# Side-chain swaps in a minibinder against a *Vibrio cholerae* heavy metal-associated domain-containing protein

The starting design is a 93-residue minibinder that lays two helices against a heavy metal-associated domain-containing protein from *Vibrio cholerae*. All structures and changes in binding described here come from a computational model that assesses predicted interfaces, not from measurement.

Target sequence, possibly a single domain of the protein: RADITFTNTPHPIVAVSSIESSGYKVPEEITELAIEEMTCASCVGRVEKALAQVPGVLEATVNLATERARVRHLSGVVSITDLEVAV

Starting design: HNPKKEREIKEAKERIIIMILRFAVFAWINLKKIKSKKTRRMLENEANNFIASSIELLKKAAKKGTKKALELTYALLSKKAERLEARIAKAAQ

Predicted starting complex, target first:
Amino acid sequence: RADITFTNTPHPIVAVSSIESSGYKVPEEITELAIEEMTCASCVGRVEKALAQVPGVLEATVNLATERARVRHLSGVVSITDLEVAV
Amino acid sequence: HNPKKEREIKEAKERIIIMILRFAVFAWINLKKIKSKKTRRMLENEANNFIASSIELLKKAAKKGTKKALELTYALLSKKAERLEARIAKAAQ
């Protein structure tokens, strides 16, 4: 078959795309974290980037005023511990 | 038709989807740790083949439209995933 297949390390986003192309919805969850070392505004971008790089995270936003991060991720794939370690 | 049965089939499909994605994340993290290029390339190919064939088996089981077919497919794929994960983890040490 002439299909393009994974030729290198499989990326979870490609797997999500394949599943959605087949007509299925992937389960998602939102997890909220308190960010204890969020005392400077310059850290917001760093924390958002660190969370977004966790495999299985779809979106991460940090609210400086509340010192909380809101993470949208694949259900049952990303644990709160995975997120806490990344920060 | 029957909302309870439809929900159970939906949940059975989701269980397979979550397992496939958990495997994909595991492979993404751990294959990069393998130092031997030959071993890493071999296991990358096996991981990609597993993901692709698992999606095809999900489609076949979903076409049958029964909870039983989906549960059997999950059980088969879970065992295959565990075995391949163990091989990847050992190579990544």
């Amino acid at each position: 078959r002439a299909d393009i297949t994974f030729t290198n390390t499989p990326h979870p986003i490609v797997a999500v795309s394949s599943i959605e192309s087949s007509g299925y919805k992937v389960p998602e969850e939102i997890t909220e974290l308190a960010i204890e070392e969020m005392t400077c505004a310059s850290c917001v971008g760093r924390v958002e980037k660190a969370l977004a790089q966790v495999p299985g995270v779809l979106e991460a936003t940090v609210n400086l005023a509340t010192e909380r991060a809101r993470v949208r991720h694949l259900s049952g794939v990303v644990s709160i511990t995975d997120l806490e370690v990344a920060v | 038709h029957n909302p309870k049965k439809e929900r159970e089939i939906k949940e059975a499909k989701e269980r397979i989807i979550i397992m496939i994605l958990r495997f994909a994340v595991f492979a993404w993290i751990n294959l990069k740790k393998i130092k031997s290029k030959k071993t890493r390339r071999m296991l990358e190919n096996e991981a990609n083949n597993f993901i692709a064939s698992s999606i095809e088996l999900l489609k076949k089981a979903a076409k049958k439209g029964t909870k039983k077919a989906l549960e059997l497919t999950y059980a088969l794929l879970s065992k295959k995933a565990e075995r391949l994960e163990a091989r990847i983890a050992k190579a990544a040490q």

Along binder helix 1, Ile17 and Leu21 meet a hydrophobic patch around target Ile19 and Val26, while Val25 and Trp28 rest against target Pro12 and Pro55. On helix 2, Glu44 and Asn48 form hydrogen bonds to the target loop carrying Asn8, Thr9 and Pro10. Farther along, binder Leu58, Lys59 and Ala62 gather around target Tyr24.

Each trial applies one or two swaps to the working design, the best design so far, and is compared with it.

## Trial 1: Ile18Glu and Ile55Val

With Ile18Glu and Ile55Val, the binder ranks far lower. Originally, Ile18 touches target Pro27, and Ile55 meets Ser18 and Ile19 in a target helix. The variant cannot be placed reliably, so its contacts are unknown. A charge beside proline or a shorter hydrophobic side chain could each weaken nonpolar packing.

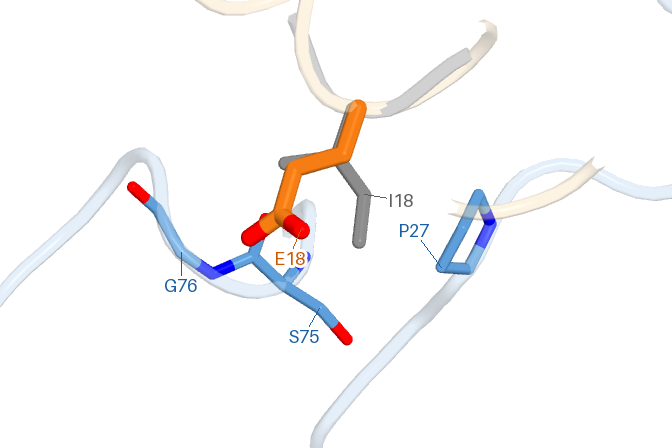
Ile18Glu near target Pro27, Ser75 and Gly76, with the old side chain gray, the new one orange and target residues blue. Dashes in these pictures mark polar contacts in a single prediction; a bond that most other predictions lack is treated as absent in the text.

## Trial 2: Ala24Trp and Asn48Phe

Ala24Trp and Asn48Phe make the modelled interface deteriorate sharply. Binder Ala24 only grazes target Pro10, Pro12 and Ala15, while Asn48 hydrogen-bonds to the backbone of target Asn8. No dependable complex is predicted afterwards, perhaps because the aromatic rings need more room than this loop allows.

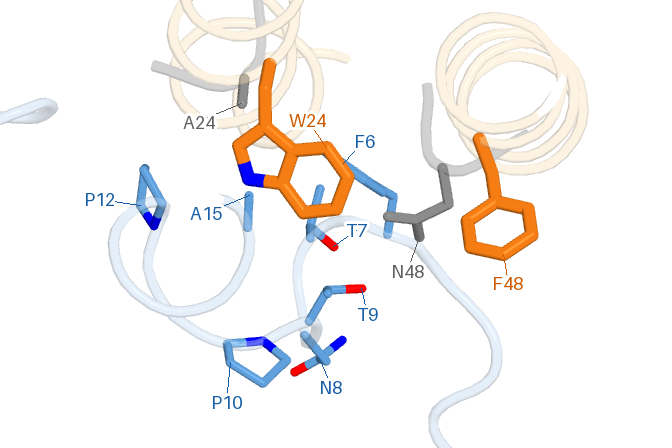
Ala24Trp and Asn48Phe beside target Asn8, Pro10, Pro12 and Ala15.

## Trial 3: Val25Asn and Leu58Ala

The pairing of Val25Asn with Leu58Ala ranks far lower. Binder Val25 sits among target Pro12, Pro55 and Val77, and Leu58 leans on target Tyr24. The variant's position is uncertain, but an amide in nonpolar surroundings and reduced cover for the tyrosine are both plausible costs.

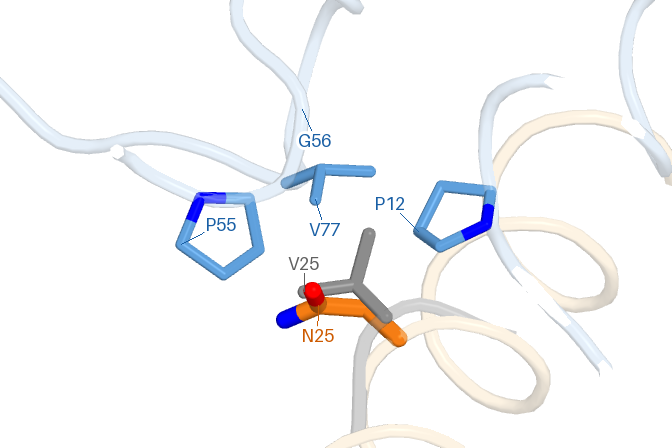
Val25Asn among target Pro12, Pro55, Gly56 and Val77.

## Trial 4: Asn48Trp and Ile51Tyr

After Asn48Trp and Ile51Tyr, the design ranks lower. Both positions still touch target Pro10, and Trp48 keeps the hydrogen bond to the target Asn8 backbone while also reaching target Val14. These contacts do not explain the decline, though they show that touching more of the target need not help.

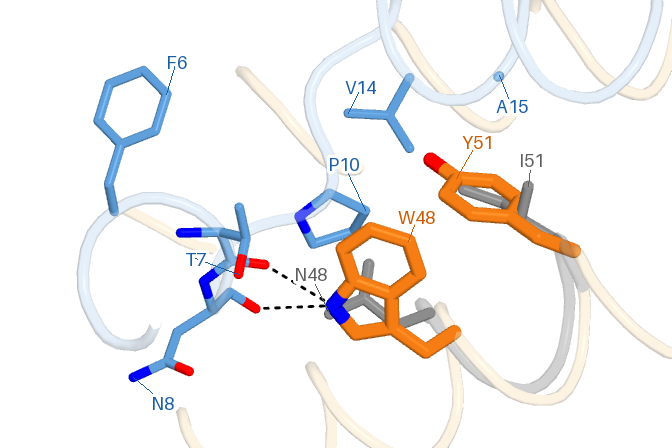
Asn48Trp and Ile51Tyr with target Asn8, Pro10 and Val14.

## Trial 5: Lys13Phe and Glu44Tyr

Introducing Lys13Phe and Glu44Tyr causes a large deterioration in the modelled interface. Binder Lys13 lies against target Tyr24, while Glu44 touches target Asn8 and hydrogen-bonds to target Thr9. The model finds no convincing arrangement for the variant. Rigid rings may be poor substitutes for these flexible, charged side chains.

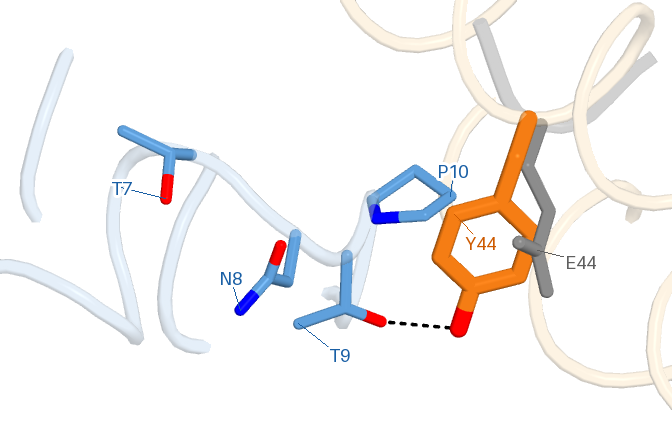
Glu44Tyr alongside target Thr7, Asn8, Thr9 and Pro10.

## Trial 6: Ile17Met

Ile17Met leaves the ranking essentially unchanged. Methionine retains the isoleucine's contacts with target Ile19, Tyr24 and Val26 and extends to target Lys25 and Pro27. A longer, flexible hydrophobic chain seems to be tolerated, but the swap is not kept.

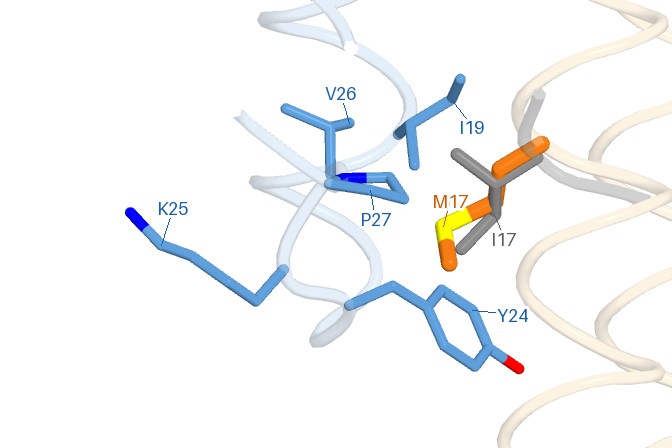
Ile17Met against target Ile19 and the stretch from Tyr24 to Pro27.

## Trial 7: Lys32Met and Leu58Lys

A binder carrying Lys32Met and Leu58Lys ranks far lower. Lys32 has no consistent partner on the target, whereas Leu58 adjoins target Tyr24, and neither replacement can be located with confidence. As in trial 3, losing leucine beside the ring may matter, although both trials include a second swap.

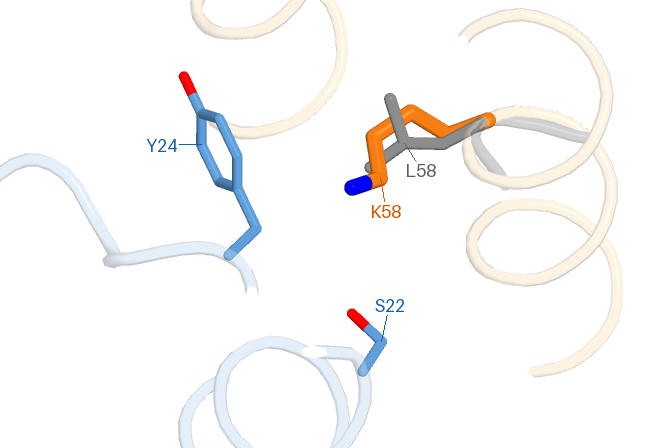
Leu58Lys next to target Ser22 and Tyr24.

## Trial 8: Leu21Ile

With Leu21Ile, the modelled interface deteriorates. Leucine contacts target Ala15, Val16, Ile19, Val26 and Leu74; isoleucine gives up Ala15 and picks up target Val77. Elsewhere, binder Ile20 reaches target Ile19, and binder Trp28 loses target Thr9. Since the two side chains are isomers, the patch appears sensitive to shape, preferring leucine's branch farther from the backbone.

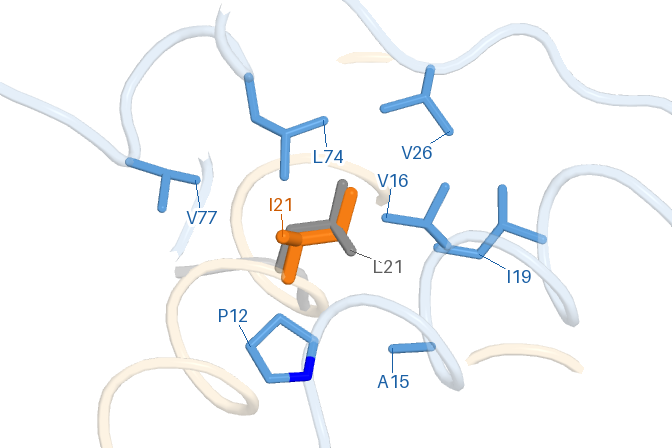
Leu21Ile amid target Ala15, Val16, Ile19, Val26, Leu74 and Val77.

## Trial 9: Ile18Thr and Trp28Tyr

The combination of Ile18Thr and Trp28Tyr ranks higher, and both swaps enter the working design. Position 18 changes partner from target Pro27 to Gly76. Tyr28 preserves the tryptophan's contacts with target His11, Pro12 and Pro55 but no longer reaches Thr9. A smaller ring may settle more easily against the prolines, or threonine may suit the glycine-containing loop; the effects cannot be separated.

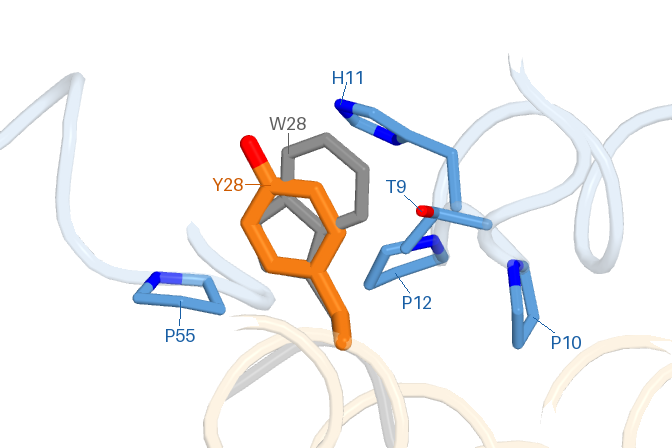
Trp28Tyr near target Thr9, His11, Pro12 and Pro55.

## Trial 10: Val25Leu and Asn48Ile

Under Val25Leu and Asn48Ile, the modelled interface deteriorates severely. In the working design, Val25 meets target Pro12, Pro55 and Val77, and Asn48 hydrogen-bonds to both the backbone and side chain of target Asn8. No reliable placement follows the swaps. Leucine may crowd the prolines, and isoleucine's side chain cannot form hydrogen bonds.

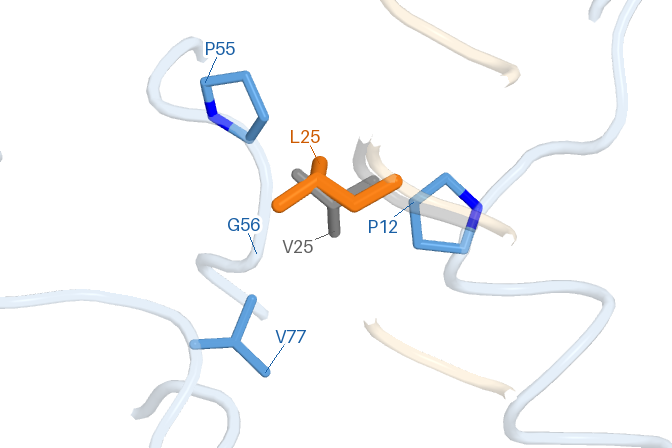
Val25Leu facing target Pro12, Pro55, Gly56 and Val77.

## Trial 11: Ile17Met and Leu57Gly

With Ile17Met and Leu57Gly, the modelled interface improves, and both are carried forward. Binder Ile17 by now touches target Ile19, Tyr24, Val26 and Pro27, and methionine adds target Lys25. Position 57 has no persistent target contact before or after. Because Ile17Met alone is neutral in trial 6, the gain could reflect the glycine, the pairing, or methionine behaving differently after the swaps of trial 9.

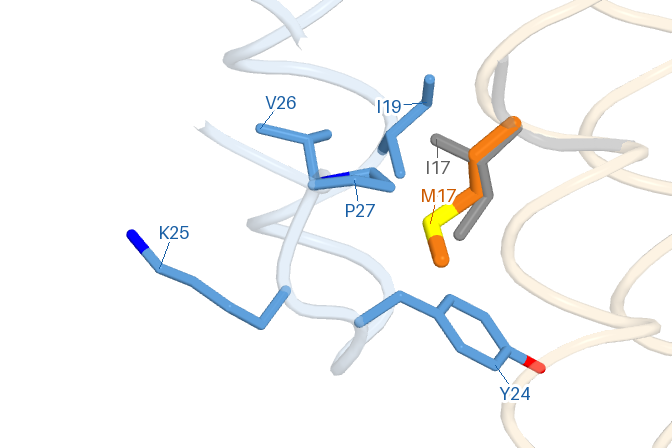
Ile17Met with target Ile19, Tyr24, Lys25, Val26 and Pro27.

## Trial 12: Lys59Leu and Ala62Leu

Lys59Leu and Ala62Leu yield a design that ranks lower. Position 59 still meets target Ser22 and Tyr24, and position 62 stays on that tyrosine. However, binder Met17 loses target Lys25 and Val26, and binder Ile55 loses target Ser18. The leucines may shift how the helices sit, at their neighbours' expense.

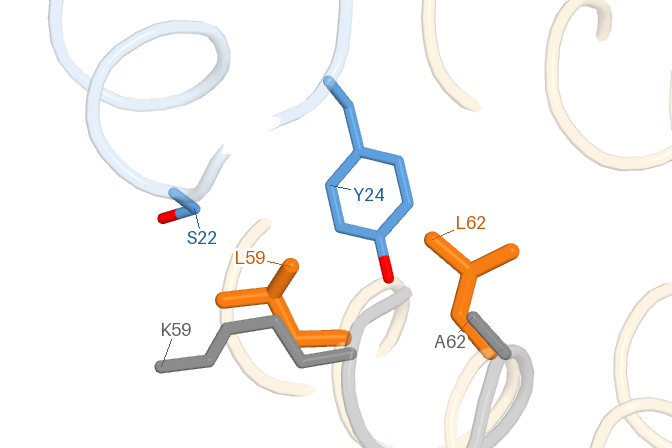
Lys59Leu and Ala62Leu beside target Ser22 and Tyr24.

## Trial 13: Ala24Val

Ala24Val ranks higher and joins the working design. Where alanine only brushes the surface, valine rests firmly against target Pro10, His11, Pro12 and Ala15. Binder Ala27 also gains target Pro10, although binder Ile55 loses target Ser18. This lone swap can take the credit, probably because its added methyl groups fill a small gap.

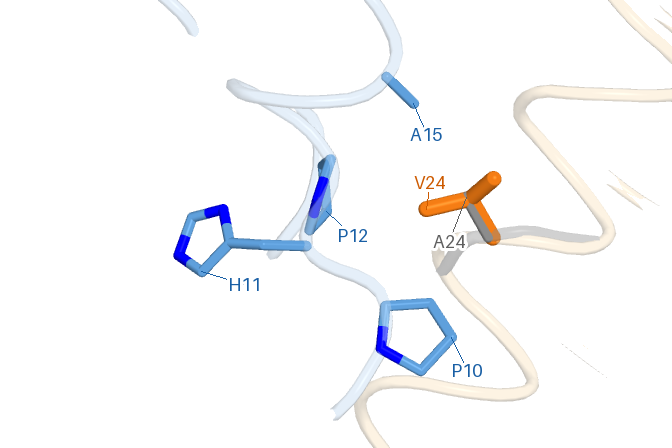
Ala24Val against target Pro10, His11, Pro12 and Ala15.

## Trial 14: Leu31Lys

Following Leu31Lys, the modelled interface deteriorates greatly. Leucine lies on target Pro10, whereas lysine contacts target Thr9. Binder Ala27 and Asn48 also lose Pro10, and binder Val24 loses target His11. New contacts from binder Glu44 to target Asn8 and the Thr9 backbone, and from Asn48 to target Phe6, do not compensate. The charge appears to disrupt the nonpolar cluster around the proline.

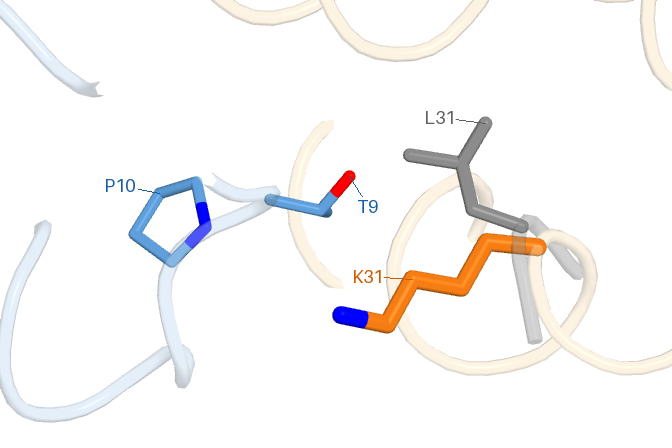
Leu31Lys next to target Thr9 and Pro10.

## Trial 15: Val24Ile and Leu58Ile

Together, Val24Ile and Leu58Ile rank far lower. Binder Val24 nestles against target Pro10, His11, Pro12 and Ala15, and Leu58 against target Tyr24, but the variant has no trustworthy predicted position. An extra carbon may overfill the first site, or altered branching may disturb the second.

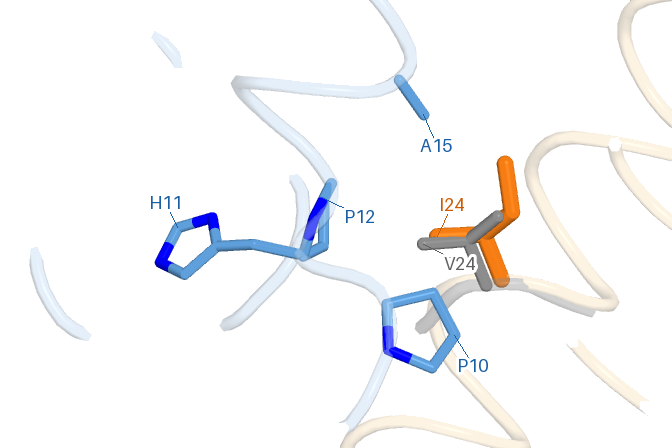
Val24Ile near target Pro10, His11, Pro12 and Ala15.

## Trial 16: Glu14Trp and Arg41Asn

With Glu14Trp and Arg41Asn, the binder ranks lower. Tryptophan touches target Pro27 just as glutamate does, so its bulk finds no new partner, and neither residue at position 41 steadily engages the target. Binder Ala27 loses target Pro10, but the contacts offer no clear link between that loss and either swap.

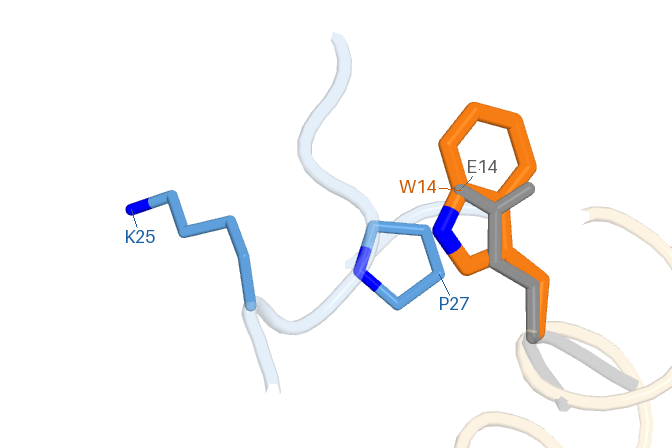
Glu14Trp alongside target Lys25 and Pro27.

## Trial 17: Met17Tyr and Arg41Ala

Met17Tyr and Arg41Ala bring a steep deterioration of the modelled interface. Binder Met17 spans target Ile19 and the loop from Tyr24 to Pro27, while Arg41 has no lasting target contact. The new complex is too uncertain to interpret. Tyrosine may be too bulky, though an indirect role for Arg41, also replaced in trial 16, remains possible.

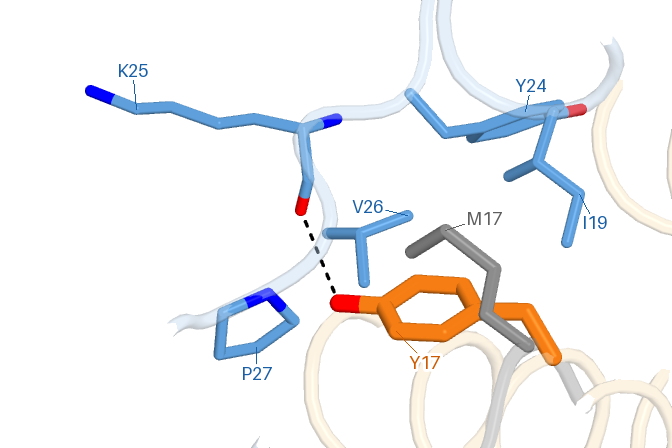
Met17Tyr among target Ile19, Tyr24, Lys25, Val26 and Pro27.

## Trial 18: Val25His and Ile55Leu

The variant with Val25His and Ile55Leu ranks far lower. Beforehand, binder Val25 contacts target Pro12, Pro55 and Val77, and Ile55 contacts target Ile19; afterwards, the model cannot seat the binder confidently. Histidine's larger, polar ring may fit the valine site poorly, although leucine could also contribute.

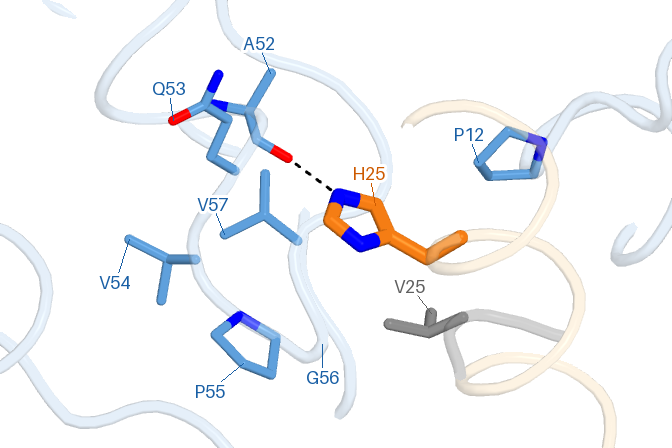
Val25His with target Pro12 and the segment from Ala52 to Val57.

## Trial 19: Val25Ile and Tyr28Phe

After Val25Ile and Tyr28Phe, the design ranks lower. Both positions keep target Pro12 and Pro55, with Ile25 still on target Val77 and Phe28 on target His11, and binder Lys59 gains target Ser22. The contacts leave the result unexplained; added bulk at position 25 or the missing hydroxyl at 28 could be responsible.

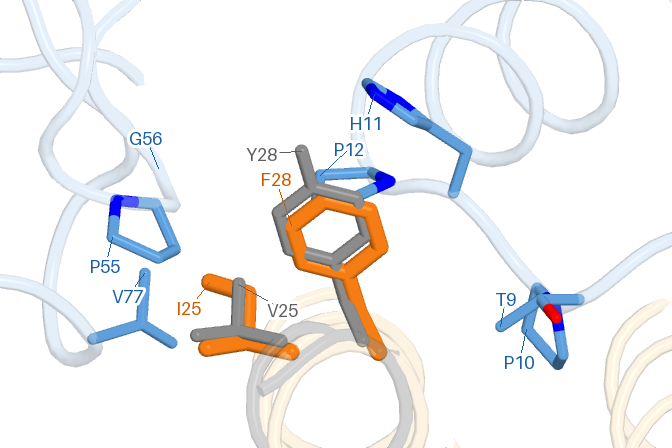
Tyr28Phe and Val25Ile near target His11, Pro12, Pro55 and Val77.

## The design with Ile17Met, Ile18Thr, Ala24Val, Trp28Tyr and Leu57Gly

The best design overall is the working design from trial 13, which also carries the swaps of trials 9 and 11. It ranks far higher than the start, and its interface is predicted with confidence.

Final design: HNPKKEREIKEAKERIMTMILRFVVFAYINLKKIKSKKTRRMLENEANNFIASSIEGLKKAAKKGTKKALELTYALLSKKAERLEARIAKAAQ

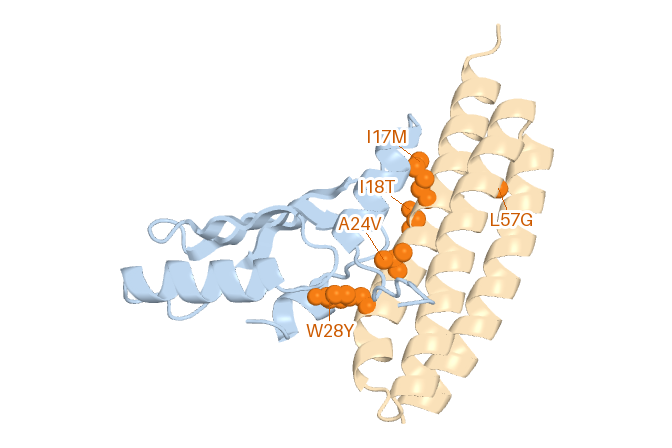
The whole final complex, with the target pale blue, the binder pale orange and side chains that differ from the start as orange spheres.

## What this target wants from a binder

The predictions favor a closely fitted, largely nonpolar face on binder helix 1. The clearest evidence comes from single swaps: leucine is preferred to isoleucine at position 21, against target Ala15, Val16, Ile19, Val26 and Leu74; valine to alanine at 24, against the target loop from Pro10 to Pro12; and leucine to lysine at 31, beside target Pro10.

Paired swaps give less certain guidance. The favored binder has a compact valine at 25 and tyrosine at 28 against target Pro12 and Pro55, flexible methionine at 17 along target Tyr24 to Pro27, and threonine at 18 beside target Gly76. On helix 2, it retains polar Glu44 and Asn48 for hydrogen bonds to target Thr9 and Asn8, with hydrophobic Ile51, Ile55 and Leu58 on target Pro10, Ile19 and Tyr24, respectively. Binder Gly57 has no evident role at the interface.

The predictions disfavor lysine beside target Pro10, as well as every tested combination that replaces binder Val25, Asn48, Ile55 or Leu58 or puts an aromatic ring where there was none. Modest adjustments that fill a small gap while preserving neighbouring contacts appear to be the most promising route to stronger predicted binding.